Biochemist: What are the two sequences?

The target, a DUF4332 domain-containing protein from Bacteroidota, or possibly one domain of it: MTGKTTIQEVLLFPQMKPENVQKKDSAERYTEIGVPTEWVEPLQKLGYDMVDKLKGLNPNKLHQDLCGYNKKNKLGLANPTKEMVEQWCLDPWD

The starting nanobody, numbered sequentially like the target: QVQLQESGGGSVQAGGSLTLSCAASGYTSSILYMGWFRQAPGKENEGVAAIMTLPGSPTYADSVKGRFTISRDNAKDTVYLRMNSLKPEDTAIYYCASKGFDRRRDEFIRYWGQGTQVTVSS

This is the structural model for those sequences.
């Protein structure tokens, strides 16, 4: 019998469905706009966990922050160029 | 300053093909993307296709995916929009656009071409 479980029976227990929590974007979303794979996690740790959060940022400020993060945390990555960061912050449609 | 010159517009029957060109001149080293917008009578301007100067995937409007292809000739600062399987709803003025970052002004700057008419008759 697959009749509806009454709404009251469902409400007697906490809803255990997955939270619709905002998840970070996949690495593919970042590489599509030219972010090197090794920079995806650092960007997300700096708070840019969705690609859209990069859009409209000041590229000079972001570039400085990334280069500083690289040095401070001894990541040993190649710093992105200013042009790369400008592209990441660019909204082609706006 | 960046100047954009479109060419290649015209009239074609449904199912036909056209290729638009856009040549950029001036401060082209500042260009981060070039692309195409279109405006049909009585409608808002909409993005059609864009291609970046640096590595990245071209971007297309859903309505043109699989039919339109944007490409770039970096040696001449020219982009092309190859339009296949044209439909009457593709009728519009097509505008070339560029965007770059002006480091002296610390801001993104967009430039527009004059537009070229594409008319697709049934």
């Amino acid at each position: 019998m697959t009749g509806k479980t009454t709404i009251q029976e469902v409400l007697l227990f906490p809803q255990m469905k997955p939270e619709n929590v905002q998840k970070k974007d996949s690495a593919e979303r970042y590489t599509e706009i030219g972010v090197p794979t090794e920079w995806v996690e650092p960007l997300q740790k700096l708070g840019y966990d969705m690609v859209d959060k990069l859009k409209g940022l000041n590229p000079n400020k972001l570039h400085q922050d990334l280069c500083g993060y690289n040095k401070k945390n001894k990541l040993g990555l190649a710093n992105p160029t200013k042009e790369m960061v400008e592209q990441w912050c660019l909204d082609p449609w706006d | 300053q960046v100047q954009l010159q479109e060419s290649g517009g015209g009239s074609v029957q449904a199912g036909g093909s056209l290729t638009l060109s856009c040549a950029a001149s001036g401060y082209t080293s500042s260009i981060l993307y070039m692309g195409w917008f279109r405006q049909a009578p009585g409608k808002e301007n909409e993005g059609v296709a864009a291609i970046m100067t640096l590595p990245g995937s071209p971007t297309y409007a859903d309505s043109v995916k699989g039919r339109f292809t944007i490409s770039r000739d970096n040696a001449k600062d020219t982009v092309y929009l190859r339009m296949n399987s044209l439909k009457p709803e593709d009728t519009a003025i097509y505008y070339c656009a560029s965007k770059g970052f002006d480091r002296r002004r610390d801001e993104f700057i967009r430039y527009w071409g004059q537009g070229t008419q594409v008319t697709v008759s049934s």

And where do they meet?

Structural biologist: Mainly along the target's helix from Lys82 to Cys89 and the following loop through Asp94, with patches around Glu32 and Pro59. All structures and binding effects here are computed, with no experimental test.

Biochemist: What does D106R do in CDR3?

Structural biologist: Predicted affinity is lower. Binder Asp106 hydrogen-bonds to target Asn58 and Asn60, whereas arginine finds no lasting partner. A long, positive side chain seems ill suited here.

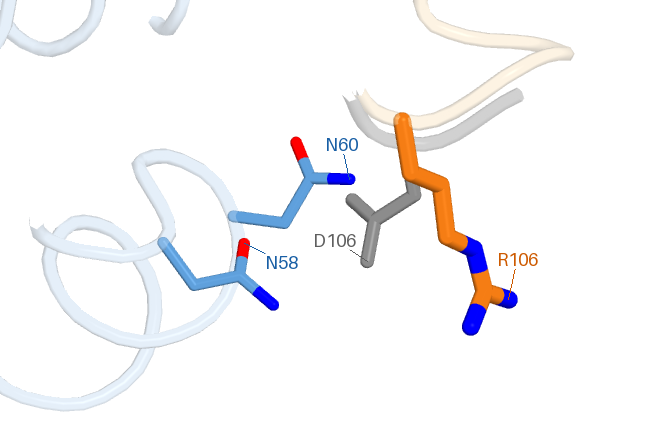
D106R beside target Asn58 and Asn60, with the old side chain gray, the new orange and target residues blue. Dashes in these pictures mark polar contacts in a single prediction; the text goes by what most predictions agree on, which may be fewer bonds.

Biochemist: And P55I in CDR2, together with D106G?

Structural biologist: Computed binding is essentially unchanged. Binder position 55 trades a backbone hydrogen bond to target Gln87 for contact with target Ile33, while the glycine only grazes the asparagines. Either the effects cancel or neither matters much.

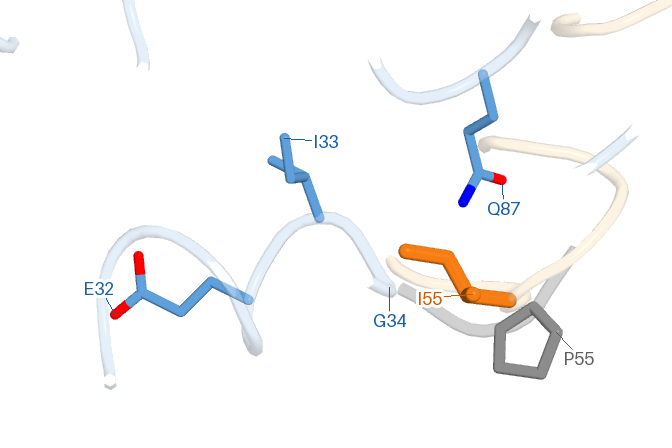
P55I near target Glu32, Ile33, Gly34 and Gln87, with the old binder overlaid on the new pose.

Biochemist: What about R110W in CDR3?

Structural biologist: It is a poorer predicted binder. Binder Arg110 hydrogen-bonds to the backbone of target Pro92 and Asp94; tryptophan merely rests against Asp94. This acidic tail probably prefers a flexible, positive donor.

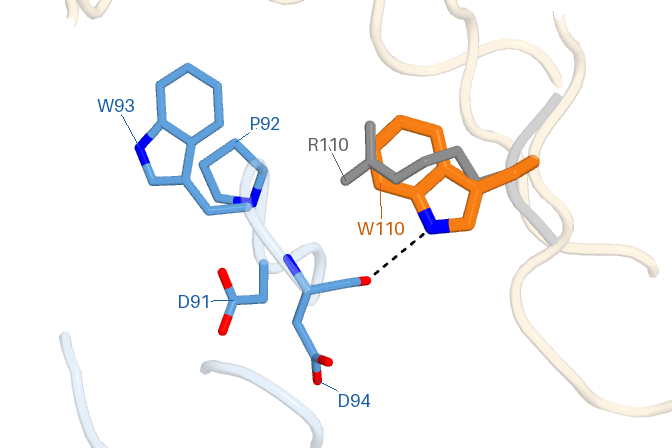
R110W beside target Asp91 through Asp94.

Biochemist: How does F108Y fare, also in CDR3?

Structural biologist: Computed binding goes up, making this the reference. The binder's ring still lies against target Pro59, Cys89 and Leu90, but tyrosine also reaches Glu86 and hydrogen-bonds to the backbone of Glu86 and Leu90. The hydroxyl apparently adds polar anchoring without sacrificing packing.

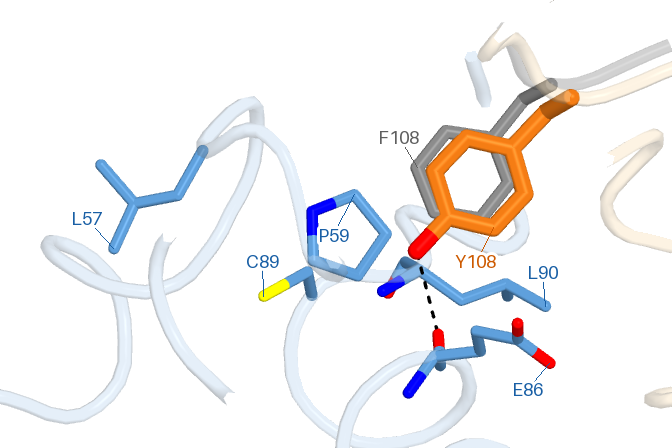
F108Y among target Leu57, Pro59, Glu86, Cys89 and Leu90.

Biochemist: Then M52L in CDR2?

Structural biologist: It ties by the score, so the reference stays. Binder Met52 touches target Ile33 and Gln87; the shorter leucine, also hydrophobic, keeps only Gln87, at no evident cost.

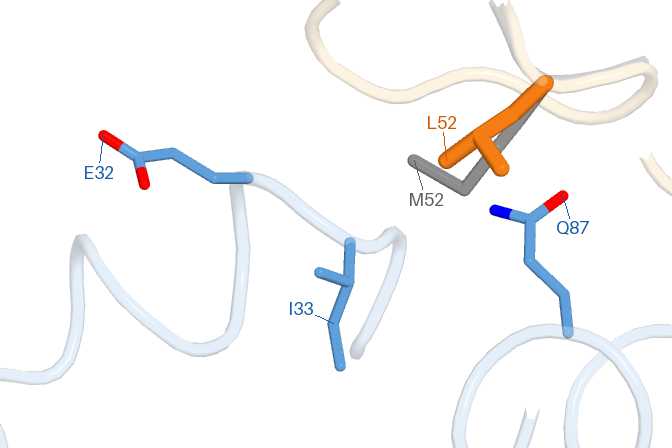
M52L near target Glu32, Ile33 and Gln87.

Biochemist: What happens with F101M in CDR3?

Structural biologist: A weaker binder is expected. Binder Phe101 sits against target Pro59 and Glu86, but methionine holds only Glu86, and binder Tyr108 loses Pro59 too. The flat ring may organize the packing around that proline.

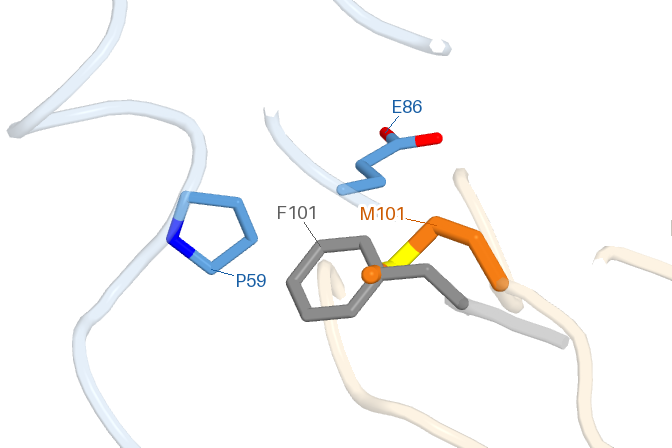
F101M beside target Pro59 and Glu86, with the old binder overlaid on the new pose.

Biochemist: And P55V?

Structural biologist: Predicted affinity holds level, and the proline stays. Valine gives up the backbone hydrogen bond to target Gln87 and meets target Gly34, seemingly an even exchange.

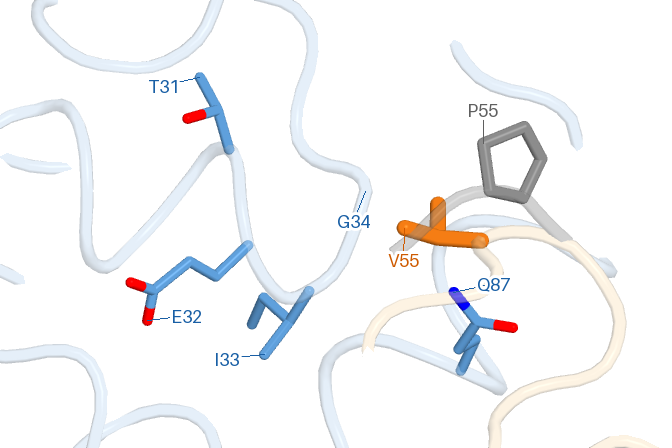
P55V near target Thr31 through Gly34 and Gln87.

Biochemist: What of G56L in CDR2, with R110Y?

Structural biologist: The pair is far inferior by the score. Binder Gly56 skims target Glu32 and Gly34, while leucine makes no persistent contact. Binder Tyr110 loses arginine's bond to the target's Pro92 backbone and only brushes Asp94. That echoes the tryptophan result, but either change could be responsible.

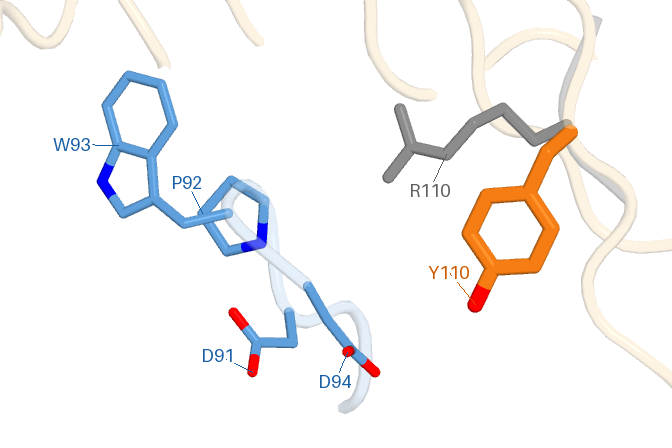
R110Y beside target Asp91 through Asp94.

Biochemist: Suppose L32Q in CDR1 comes with Y108F?

Structural biologist: Computed binding goes down sharply. Binder Gln32 keeps leucine's contacts with target Glu86 and Leu90 and adds a hydrogen bond to Glu86, while Phe108 forfeits tyrosine's backbone bonds. Undoing the earlier gain probably contributes, but glutamine's share is unresolved.

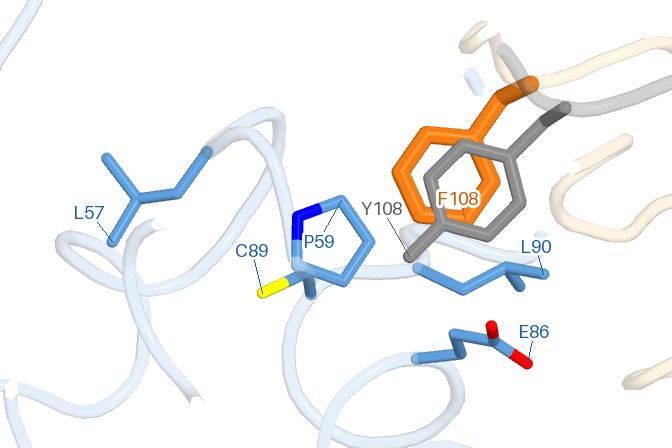
Y108F among target Leu57, Pro59, Glu86, Cys89 and Leu90.

Biochemist: What about M52L and P55V together?

Structural biologist: Predicted affinity is higher, and both join the reference, though each was neutral alone. Binder Leu52 now retains target Ile33 alongside Gln87, and binder Val55 spans target Glu32, Ile33 and Gly34. The backbone bond from binder position 55 to Gln87 goes, but binder Thr53 supplies one. Together they may seat CDR2 more snugly.

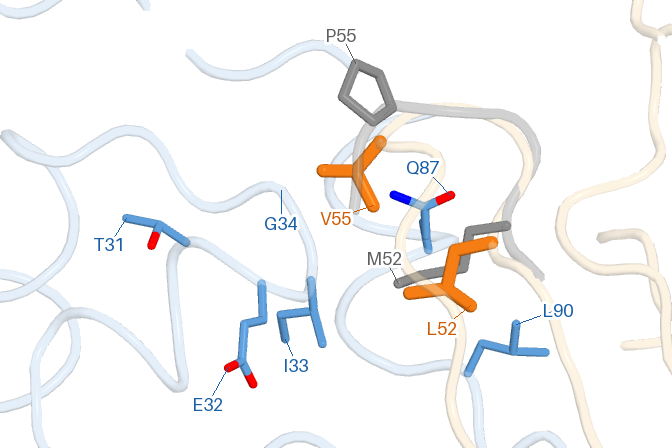
P55V and M52L near target Thr31 through Gly34, Gln87 and Leu90, with the old binder overlaid on the new pose.

Biochemist: And S57T, further along CDR2?

Structural biologist: It is an equivalent predicted binder, so serine remains. Both residues hydrogen-bond to the backbone of target Glu32. Threonine adds packing there, perhaps offset by binder Thr53 losing its bond to target Gln87.

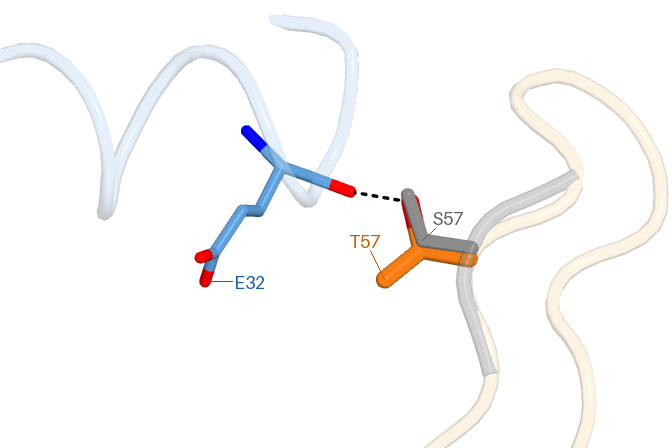
S57T beside target Glu32.

Biochemist: How about Y108N?

Structural biologist: It is expected to be a much weaker binder. Asparagine retains only target Leu90, losing Pro59, Glu86, Cys89 and the backbone bonds. Polarity alone seems insufficient: the ring likely both fills the space and positions the hydroxyl.

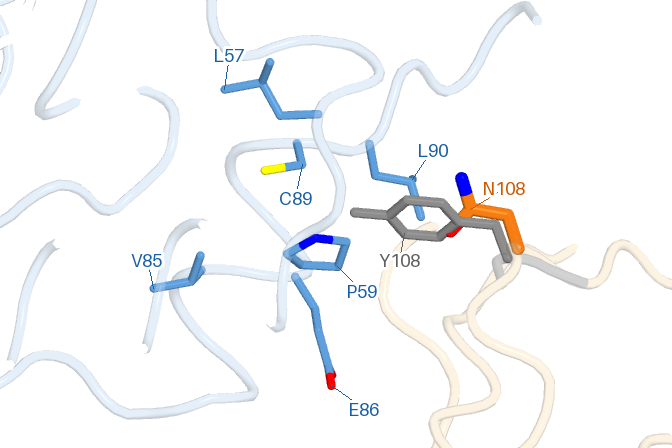
Y108N among target Leu57, Pro59, Val85, Glu86, Cys89 and Leu90.

Biochemist: What does Y33I do in CDR1?

Structural biologist: It is superior by the score and becomes the reference. Isoleucine keeps tyrosine's contacts with target Leu90 and Pro92 but drops the hydrogen bond to Pro92's backbone, while binder Leu32 regains Leu90. A compact hydrophobe may fit this nonpolar patch better.

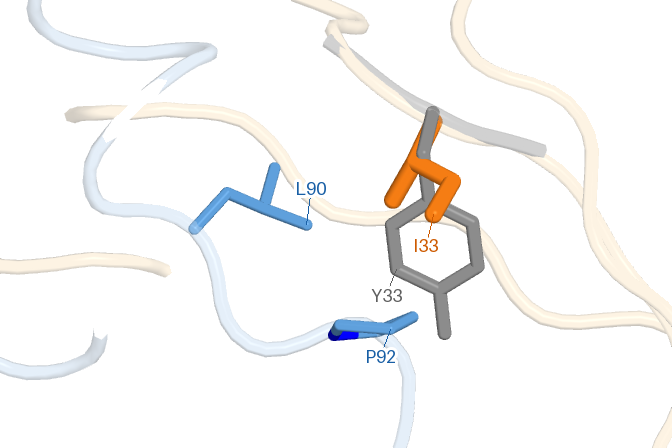
Binder change Y33I beside target Leu90 and Pro92.

Biochemist: And L52I with L54I in CDR2?

Structural biologist: Computed binding goes down. Binder position 52 keeps its partners, but 54 loses target Glu83 and its backbone bond to Gln87, and binder Val55 loses target Glu32 and Gly34. Branching nearer the backbone may disturb the loop, though neither change is isolated.

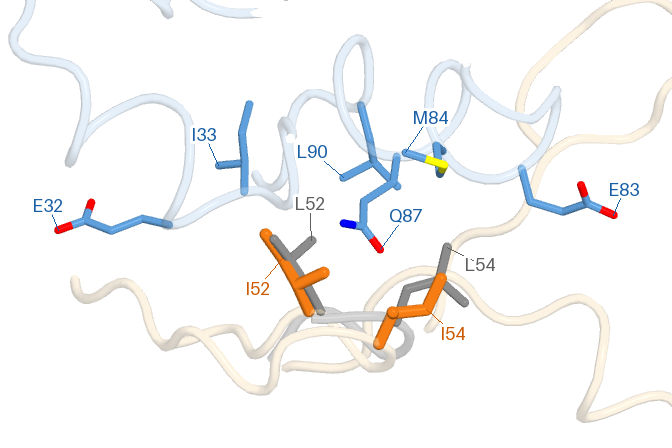
L52I and L54I near target Glu32, Ile33, Glu83, Met84, Gln87 and Leu90.

Biochemist: What about L32F?

Structural biologist: Predicted affinity is much lower. Binder Leu32 touches target Glu86 and Leu90; phenylalanine leaves Leu90 and lies against Glu83, Glu86 and Gln87. The larger ring presumably fits poorly, swapping a hydrophobic partner for polar ones.

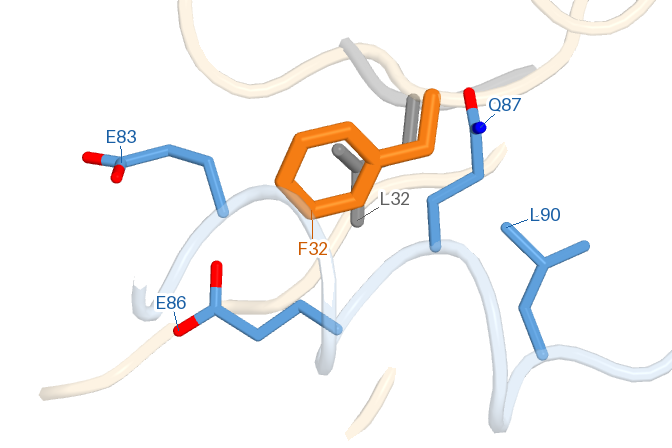
Binder change L32F near target Glu83, Glu86, Gln87 and Leu90.

Biochemist: And K99R in CDR3?

Structural biologist: This is a poorer predicted binder. Arginine keeps lysine's contact with target Leu90 and its bond to Asp94's backbone, but loses the bond to Asp91's. Binder Tyr108 and Arg110 also lose bonds to the target's backbone, suggesting that the bulkier group disrupts its neighbors despite the same charge.

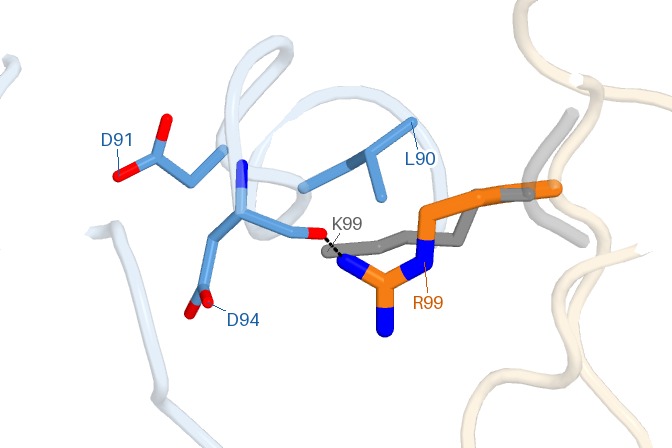
K99R beside target Leu90, Asp91 and Asp94.

Biochemist: Which design comes out best across the rounds?

Structural biologist: The one carrying Y33I, M52L, P55V and F108Y. It is a far better predicted binder than the start, with a confidently modeled interface.

Its sequence: QVQLQESGGGSVQAGGSLTLSCAASGYTSSILIMGWFRQAPGKENEGVAAILTLVGSPTYADSVKGRFTISRDNAKDTVYLRMNSLKPEDTAIYYCASKGFDRRRDEYIRYWGQGTQVTVSS

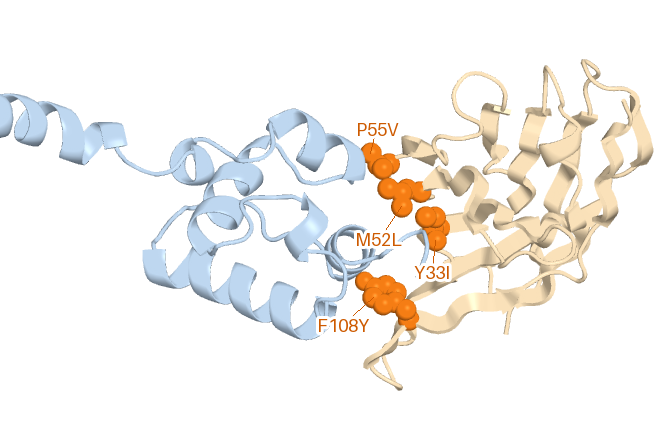
The final complex, with the target pale blue, the binder pale orange and the changed side chains as orange spheres.

Biochemist: So what does this target want?

Structural biologist: The predictions favor hydrophobic packing around target Leu90, Pro92 and Pro59, combined with hydrogen bonds to the target's backbone. On the binder, that means compact aliphatic Leu32 and Ile33, aromatic Phe101, and Tyr108 with both ring and hydroxyl. Positively charged Lys99 and Arg110 suit the acidic tail. In CDR2, Leu52 and Val55 are favored together, with Leu54 against target Gln87 and a small hydroxyl residue at 57.

Binder Phe37, Ala50 and Thr59 contact target Trp93, and binder Arg103 forms a salt bridge with target Glu86, but these positions were never varied.

The predictions argue against aromatic rings at binder positions 32 and 110, losing the ring at 101 or 108, arginine at 99 or 106, and paired isoleucines at 52 and 54.